# Antibody Fv variants against a Babesia COQ10 START domain protein

The target was the coenzyme Q-binding protein COQ10 START domain-containing protein from Babesia.

Target sequence: MFKGCKLLFSAKPFHHTTAQLVTVPIDLVYSTVLDVPSYSRFLPWCKRSQWIGEQNLCESSPLCGNRMASLAVDFKIFKESYTSNVSFEHCRYIKAVAADSDLFDTLDTVWEFKSQGDNTLIDFYITFKFHRELYQAISSSLGHMLTATMLEHFVKECHRCHRRQRLTQ

Starting Fv, numbered sequentially along each chain: VH: EVQLVESGGGLVQPGGSLRLSCAASGFTFSLDKDHWVRQAPGKGLEWVGAIIAYYSYTNYADSVKGRFTISADTSKNTAYLQMNSLRAEDTAVYYCARFVISPDDKLTVYWGQGTLVTVSS VL: DIQMTQSPSSLSASVGDRVTITCRASQVISSLLAWYQQKPGKAPKLLIYAASKLQSGVPSRFSGSGSGTDFTLTISSLQPEDFATYYCQQFYDSGWTFGQGTKVEIK

Modelled complex:
């Protein structure tokens, strides 16, 4: 019963899911998404992307673990630097959970991968909530734009890496 | 100084088309979202749709979806509302409004003067 | 779709009166609510944003309060220039929704 309680003040986090089939083998798609240090080269709004320290592997398998990353983004309308805990399982998923963000209370992304013959099905999930109340007014528009442009640039990079790999072999 | 000026209103027959313009001047760079809002004679305010020009992202009210299209020309600092398949209930004063969130966490909404669209046979 | 229910639809008041207008959202919108004043033949004018923040140049007799679903605009001492129609508006969603308006008339 909400008698005398402060109204539960929670703008809902933005959440969006999308799927895309990529005509690139799963190992290459997975490694492209896991290659955090390369993000600043091909994501136009990413200004810095690097690992922090060493990865921590699962006790039962070297195919899963986590590693901290440092990222900086510039969307012209705002800028942010933050750390992210990147957890992964080989060719299954990559999950990033932001921490130490002044801009976001939450910023989570999940990439899920499935083989489809020689191709890869990507399921991409994004969830975020801005710290500043007024910025929440743009969450839906920003979230849809980020999802679309993020997938566009990652898919282009996957194809670039695939073409380069074939040419050097 | 920030200013928005609508133009292109007028009389049009049902099923016709009309294009409205919203010319903006005096803006500094910040988070901008251009909205179209209409007001039928003697009625309240109704949101029509919006664009974030920098990202070319649009969304529309259900009442106009499929008939109206919002676009922008950033080189001219102008937003457009293309209205097709017009109906009598589209008769209204059309305002453009720019929603601006500044870096210091303040919000401003700038409004144009409005332009009248009359849909009548 | 977020519905905004505004009350009353009209009221009559005298100069110097305290006027209170309420607005209720059909779902939680945090504090992402604006209040506008509109005079005949003119575009709306922003008075209050984020439920309670006074826009620059707006007289201090205007104030807003509330969060979540229930919001209030108060004019502490009505002046002749305050006779107008007032609208609340949510900007929580990417599409805006306005209340139906409250017409404040001279008694």
């Amino acid at each position: 019963m909400f008698k005398g309680c402060k109204l539960l003040f929670s703008a809902k986090p933005f959440h969006h899911t999308t799927a895309q089939l990529v005509t690139v083998p799963i190992d290459l798609v997975y490694s492209t998404v896991l290659d955090v240090p390369s993000y600043s080269r091909f994501l136009p709004w990413c200004k810095r992307s690097q690992w922090i320290g060493e990865q921590n592997l699962c006790e039962s398998s070297p195919l899963c673990g986590n590693r901290m990353a440092s990222l900086a983004v510039d969307f012209k309308i705002f800028k942010e630097s933050y750390t992210s805990n990147v957890s992964f399982e080989h060719c299954r998923y990559i999950k990033a959970v932001a921490a130490d963000s002044d801009l976001f209370d939450t910023l989570d992304t999940v990439w899920e991968f499935k083989s489809q013959g020689d191709n890869t099905l990507i399921d991409f999930y994004i969830t975020f909530k801005f710290h500043r109340e007024l910025y929440q007014a743009i969450s839906s528009s920003l979230g849809h734009m980020l999802t679309a442009t993020m997938l566009e640039h990652f898919v282009k990079e996957c194809h670039r890496c695939h073409r380069r790999q074939r040419l050097t072999q | 100084e920030v200013q928005l000026v609508e133009s292109g209103g007028g009389l049009v027959q049902p099923g016709g088309s009309l294009r409205l313009s919203c010319a903006a001047s005096g803006f500094t760079f910040s988070l901008d979202k251009d909205h179209w809002v209409r007001q039928a004679p003697g009625k309240g305010l109704e949101w029509v749709g919006a664009i974030i020009a920098y990202y070319s992202y649009t969304n529309y009210a259900d009442s106009v979806k499929g008939r109206f299209t919002i676009s922008a020309d950033t080189s001219k600092n102008t937003a457009y509302l293309q209205m097709n398949s017009l109906r009598a209930e589209d008769t209204a004063v059309y305002y453009c409004a720019r929603f601006v969130i500044s870096p210091d966490d303040k919000l401003t909404v700038y409004w144009g003067q409005g332009t009248l669209v009359t849909v009548s046979s | 779709d977020i519905q905004m229910t505004q009350s009353p639809s009209s009221l009559s008041a005298s100069v110097g009166d305290r006027v209170t207008i309420t607005c209720r959202a059909s779902q939680v919108i945090s504090s992402l609510l604006a209040w506008y004043q509109q005079k005949p033949g003119k575009a709306p004018k922003l008075l209050i944003y984020a439920a309670s923040k006074l826009q620059s140049g707006v007289p201090s007799r205007f104030s807003g309060s509330g969060s979540g679903t229930d919001f209030t605009l108060t004019i502490s001492s009505l002046q002749p220039e305050d006779f107008a129609t007032y609208y609340c508006q949510q900007f929580y969603d990417s599409g805006w929704t306005f209340g139906q308006g409250t017409k404040v008339e001279i008694k």

Every structure and binding effect described here was computed rather than measured.

## Heavy Y57T

The heavy Y57T variant's predicted grip on the target was tighter than before. In CDR-H2, the tyrosine had rested against target S141 and H144. Threonine hydrogen-bonded to S141 and packed against it and M145, while heavy I52 gained contact with target I138 and S141. The shorter side chain may have let the loop settle closer to this helix, although heavy K33 lost its hydrogen bond to S141. This candidate became the parent.

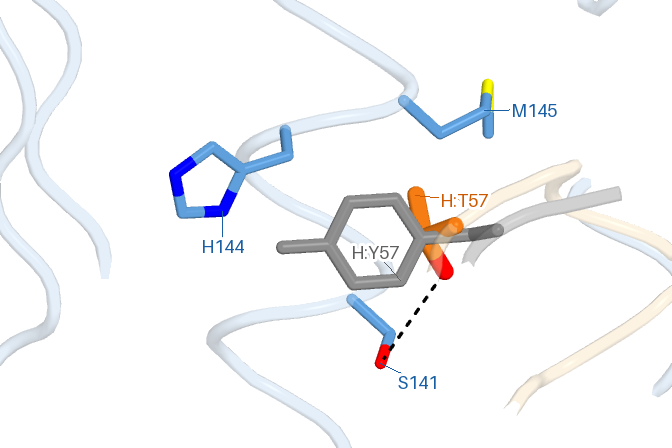
Heavy Y57T near target S141, H144 and M145, with the old side chain gray, the new one orange and target residues blue. Here and below, any dashes link polar atoms that lie close in one sampled model; the discussion ignores those that don't recur across predictions.

## Light F91S

For light F91S, the predicted verdict was a large loss. The CDR-L3 phenylalanine had packed against target L134, and with serine no reliable pose emerged. A small polar residue probably could not cover that leucine or support the surrounding loops.

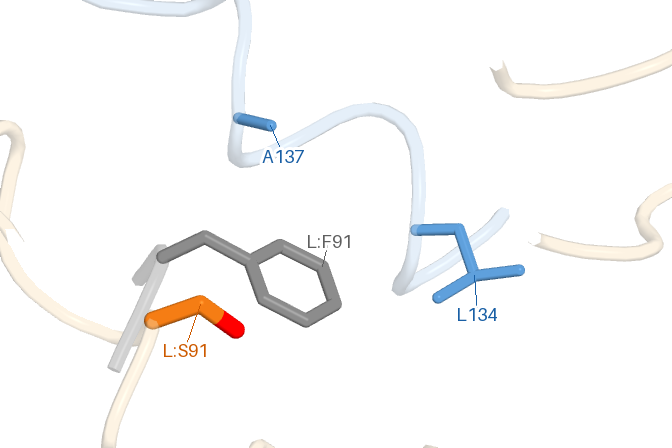
Light F91S with target L134 and A137.

## Heavy Y55F

When heavy Y55F was modeled, the complex was essentially unaffected. Removing this CDR-H2 hydroxyl eliminated a hydrogen bond to the target F75 backbone, but the ring stayed against S141, L142 and M145 and also reached I77. Ring packing seemed to matter more than the bond. The parent was retained.

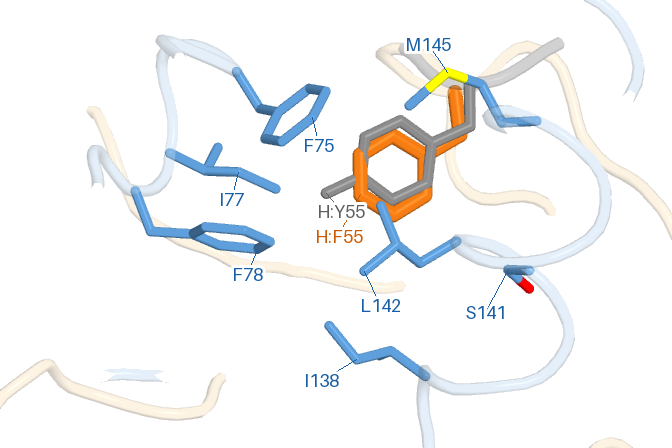
Heavy Y55F with target F75, I77, L142, M145 and nearby residues.

## Heavy Y54W, light V28F and light L32A

Together, heavy Y54W, light V28F and light L32A were expected to weaken the complex severely. In the parent, heavy Y54 touched target K76, light V28 touched F9, and light L32 lay across E133, L134 and Q136. The candidate had no dependable pose, so crowding by the larger rings could not be separated from packing lost with alanine.

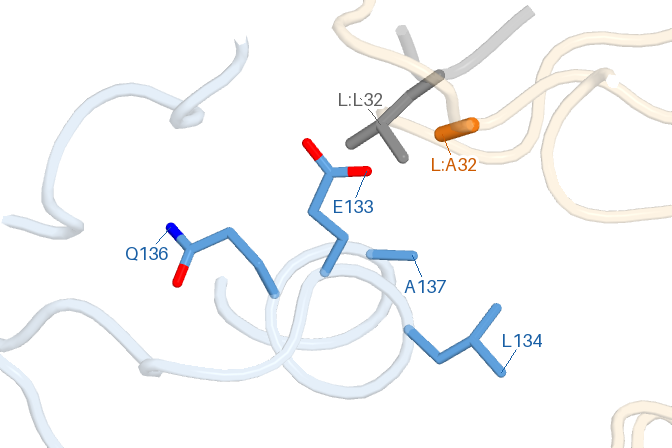
Light L32A with target E133, L134, Q136 and A137.

## Heavy L31P, heavy T57Y and light F91L

Heavy L31P, heavy T57Y and light F91L made the binder far less sticky in the prediction. No convincing pose remained. Proline may have distorted CDR-H1, where leucine had contacted target I77, F78 and I138. The other swaps removed the threonine that bonded to target S141 and the ring against L134, leaving the cause unresolved.

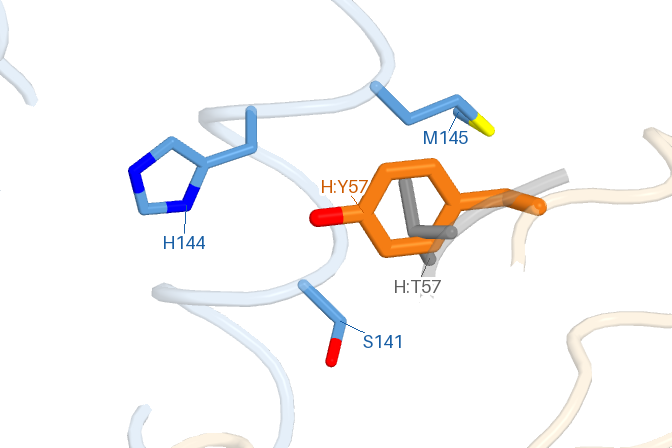
Heavy T57Y with target S141, H144 and M145.

## Light S94Y

Against the parent, light S94Y was predicted to bind more weakly. The CDR-L3 serine had only grazed target S140, whereas tyrosine packed against it. However, heavy I52 lost target I138, and heavy Y55 lost its F75 hydrogen bond and S141 contact. The added bulk may have shifted the neighboring heavy-chain loop.

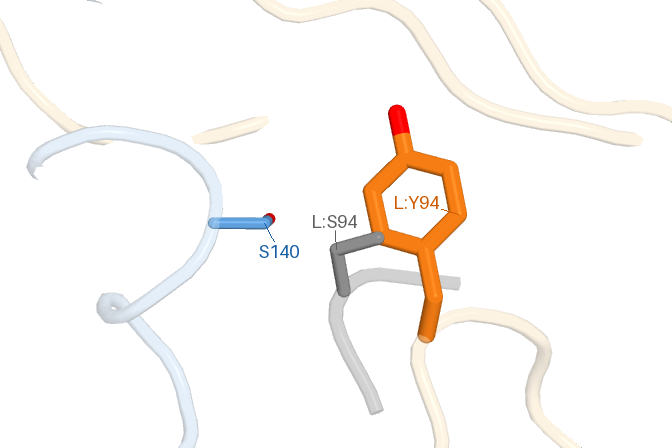
Light S94Y with target S140.

## Light L32T and light Y92M

With light L32T and Y92M, the modeled grip was looser than before. Threonine in CDR-L1 kept target Q136 but lost E133 and L134. Methionine in CDR-L3 made no lasting contact, whereas tyrosine had packed on target A11 and Q136 and hydrogen-bonded to Q136 and the K12 backbone. Light S30 traded its bond to target E133 for backbone bonds at S10 and A11, apparently without compensating.

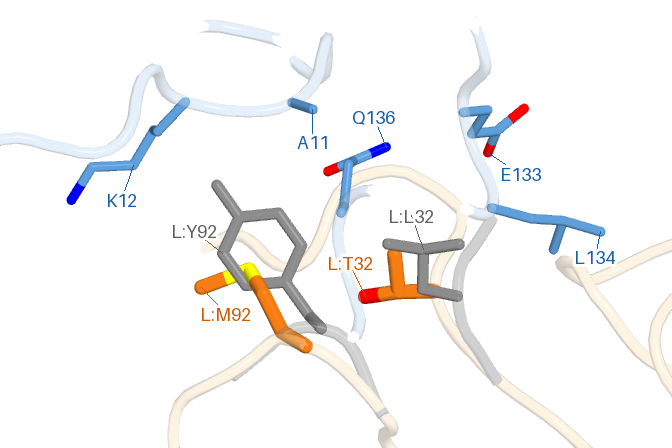
Light Y92M and L32T with target A11, K12, E133, L134 and Q136.

## Heavy L31I, heavy T57P and light Y49S

The computed verdict on heavy L31I, heavy T57P and light Y49S was a large loss. Isoleucine kept target I77 and I138 and exchanged F78 for Y135. Proline, lacking a hydroxyl, lost the S141 hydrogen bond and most packing there, and the framework serine gave up a marginal contact with target L134. Heavy Y55 also lost its bond to target F75, although heavy D105 gained a salt bridge to R132. Disruption of CDR-H2 by proline was plausible but not isolated.

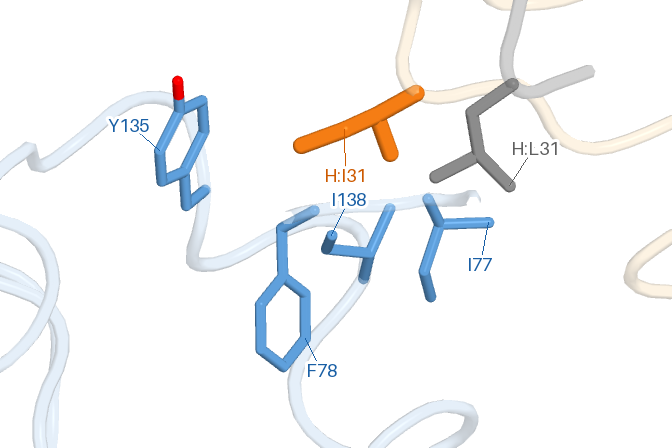
Heavy L31I with target I77, F78, Y135 and I138.

## Heavy Y55F, heavy T57Y and heavy S102D

When heavy Y55F, T57Y and S102D were modeled, the complex was destabilized. The first two swaps removed hydrogen bonds to target F75 and S141, though both rings still packed on the helix. In CDR-H3, aspartate only brushed target Y135, where serine had made no steady contact. Y55F alone had been neutral, which suggested the other swaps or their combination as the cause.

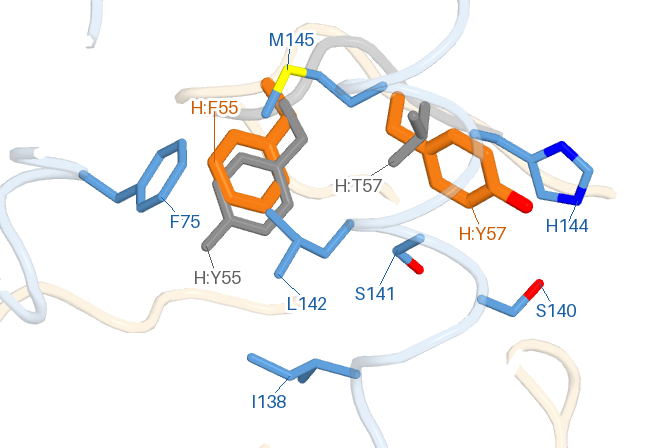
Heavy Y55F and T57Y with target F75, S141, H144, M145 and nearby residues.

## Heavy K33M and heavy I52L

Heavy K33M and I52L were expected to strengthen the complex. The CDR-H1 lysine had scarcely reached target A137 and S141, whereas methionine packed against I138. Leucine in CDR-H2 kept target I138 and S141 and added I77. New hydrogen bonds linked the heavy Y54 backbone to target K76 and light D93 to S140. Removing a charge and extending the packing probably suited this hydrophobic patch, though neither swap was tested alone. The pair was carried into the new parent.

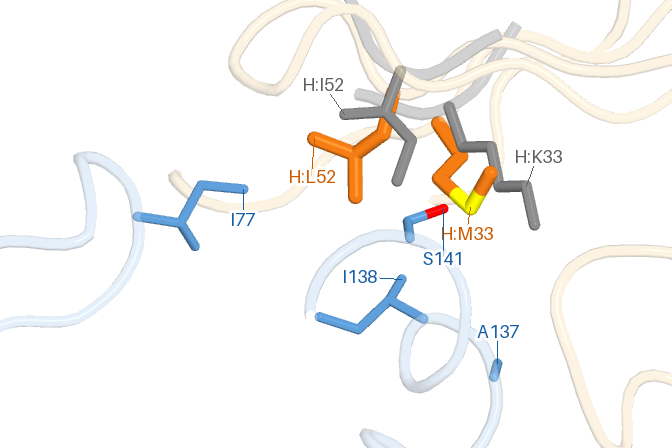
Heavy I52L and K33M with target I77, A137, I138 and S141.

## Heavy L31I

Heavy L31I left the binder's predicted stickiness about the same. Both isomers packed against target I77, F78, Y135 and I138, so this patch appeared to accept either branching pattern. The parent kept leucine.

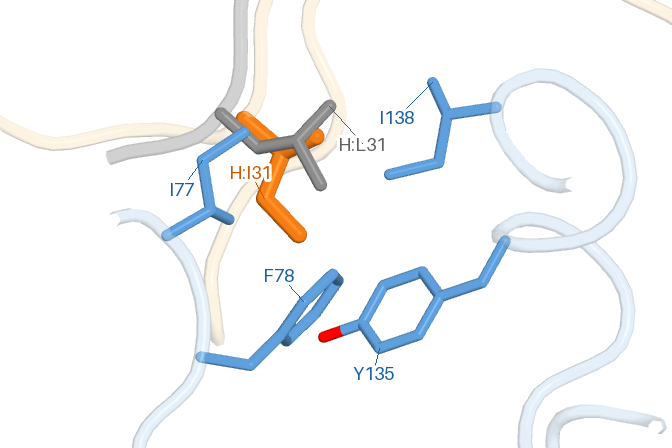
Heavy L31I with target I77, F78, Y135 and I138.

## Heavy I101Y, heavy D104N and light F91N

Relative to the parent, heavy I101Y and D104N with light F91N gave much weaker predicted binding. No trustworthy pose was obtained. Heavy I101 had packed on target L134 and Y135, light F91 on L134, and heavy D104 had been at the fringe of R132. Placing a bulky ring and a polar amide around L134 may have spoiled its hydrophobic enclosure.

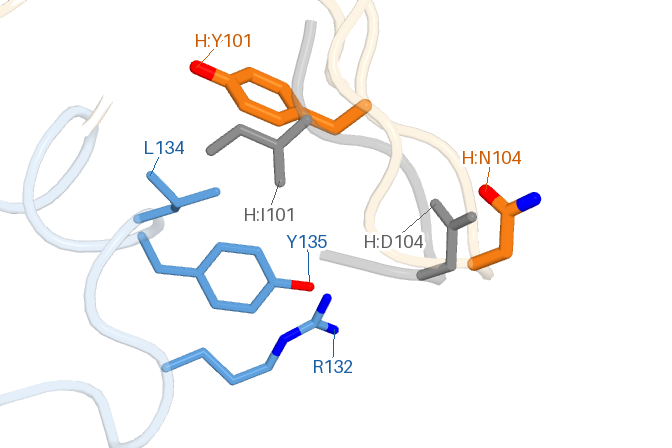
Heavy I101Y and D104N, laid onto the parent's pose, with target R132, L134 and Y135.

## Heavy T57Y

The heavy T57Y variant's computed grip was looser than the parent's. Tyrosine added target H144 but gave up the S141 hydrogen bond. Heavy L52 lost target I138 and S141, and heavy Y54 lost its K76 bond. Despite new light-chain contacts with target A137 and S141, the ring seemed to hold CDR-H2 away in this setting.

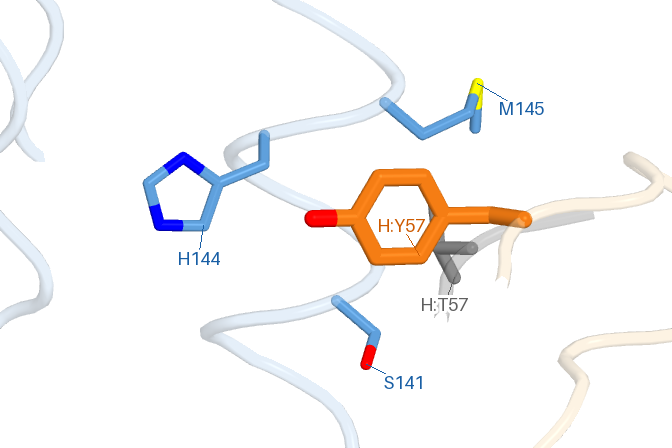
Heavy T57Y with target S141, H144 and M145.

## Heavy D105W

Heavy D105W was predicted to be a large loss. Tryptophan packed against target R132 and Y135 but could not replace the CDR-H3 aspartate's salt bridge to R132. Heavy L52 also lost target I138, and heavy Y54 lost its K76 bond and I77 packing. Both the missing charge and a bulk-induced shift may have contributed.

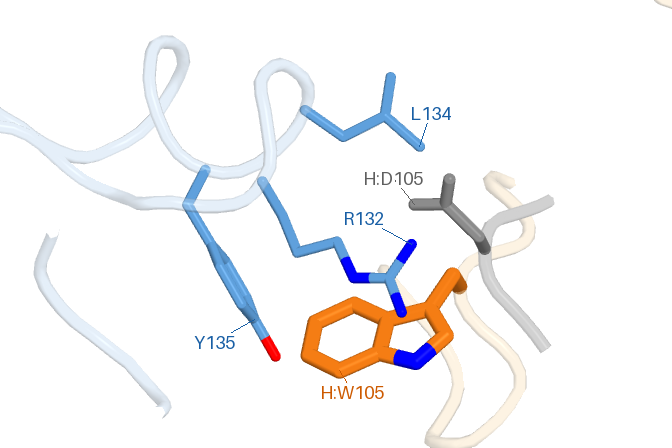
Heavy D105W with target R132, L134 and Y135.

## Heavy T57Y, light S31K and light W96L

Modeling heavy T57Y with light S31K and W96L strongly destabilized the complex. Tyrosine again exchanged the target S141 hydrogen bond for H144 packing. Lysine, like serine, only skimmed target E133 and formed no salt bridge. Neither residue at light 96 held a target contact, so the contacts did not explain the size of the loss. The tryptophan may have supported the loops internally.

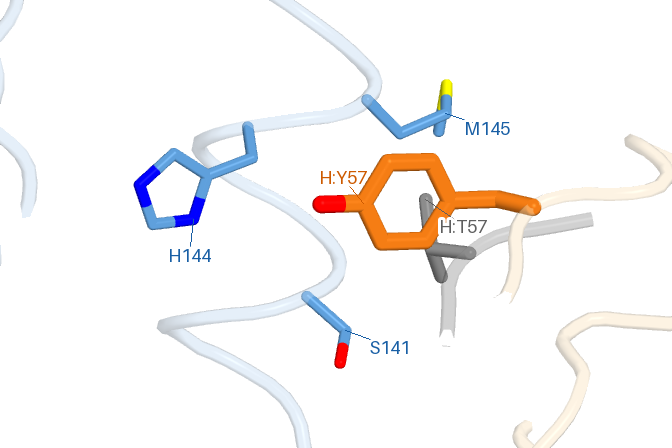
Heavy T57Y with target S141, H144 and M145.

## Heavy L31I, heavy T57Y and heavy F99L

Heavy L31I, T57Y and F99L were expected to strengthen the complex. Isoleucine kept target I77, F78 and Y135 but lost I138, while tyrosine covered S141, H144 and M145 without threonine's hydrogen bond. Leucine in CDR-H3 retained phenylalanine's contact with target A137. Heavy L52 gained target L142, light F91 gained A137 and light Y92 bonded to Q136, though some other light-chain contacts disappeared. Separately, L31I had been neutral and T57Y unfavorable. The smaller residue at heavy 99 may therefore have made room for the tyrosine-bearing arrangement, but F99L was never isolated. All three swaps were kept.

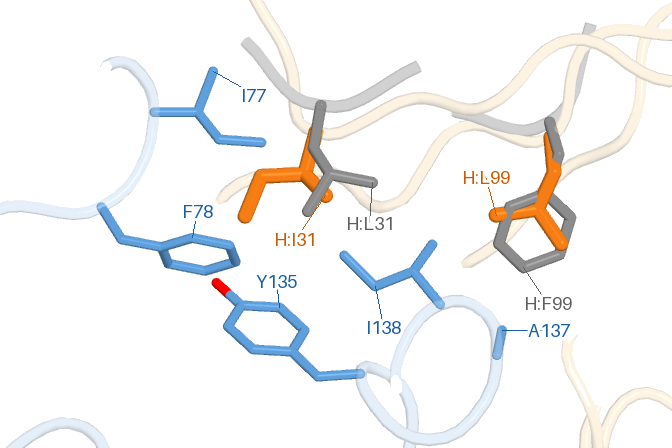
Heavy L31I and F99L with target I77, F78, Y135, A137 and I138.

## Final design

That candidate was the best overall, with a confidently modeled interface and far better predicted binding than the start. It carried heavy L31I, K33M, I52L and F99L, with heavy Y57 restored and the light chain unchanged.

Final Fv: VH: EVQLVESGGGLVQPGGSLRLSCAASGFTFSIDMDHWVRQAPGKGLEWVGAILAYYSYTNYADSVKGRFTISADTSKNTAYLQMNSLRAEDTAVYYCARLVISPDDKLTVYWGQGTLVTVSS VL: DIQMTQSPSSLSASVGDRVTITCRASQVISSLLAWYQQKPGKAPKLLIYAASKLQSGVPSRFSGSGSGTDFTLTISSLQPEDFATYYCQQFYDSGWTFGQGTKVEIK

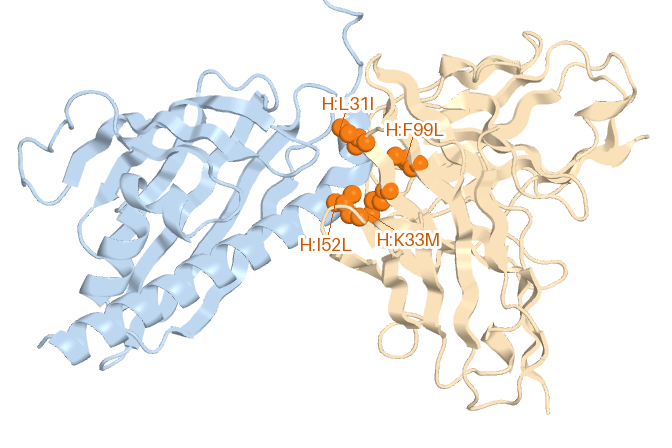
The final complex, with the target pale blue, the binder pale orange and side chains differing from the start as orange spheres.

## What the target wants from a binder

The predictions favored hydrophobic coverage of the target's E133–M145 helical stretch and the adjoining F75–F78 loop. Medium-sized nonpolar side chains at heavy 31, 33 and 52 suited the patch around target I77 and I138. Target L134 and A137 were covered by light F91 and aliphatic residues at heavy 99, 101 and 107. Heavy 55 accepted tyrosine or phenylalanine against target L142 and M145. Heavy 57 depended on context, with threonine favored alongside heavy F99 and tyrosine accommodated in the design with heavy I31 and L99.

At the edges, the models favored keeping light L32 and Y92 near target Q136, small polar light D93 and S94 near S140, and heavy D105 near R132, although its salt bridge did not persist in the final model. They disfavored replacing light F91 and adding large rings at light 94 or heavy 105. Prolines at heavy 31 or 57 also fared poorly, though only in combination with other swaps.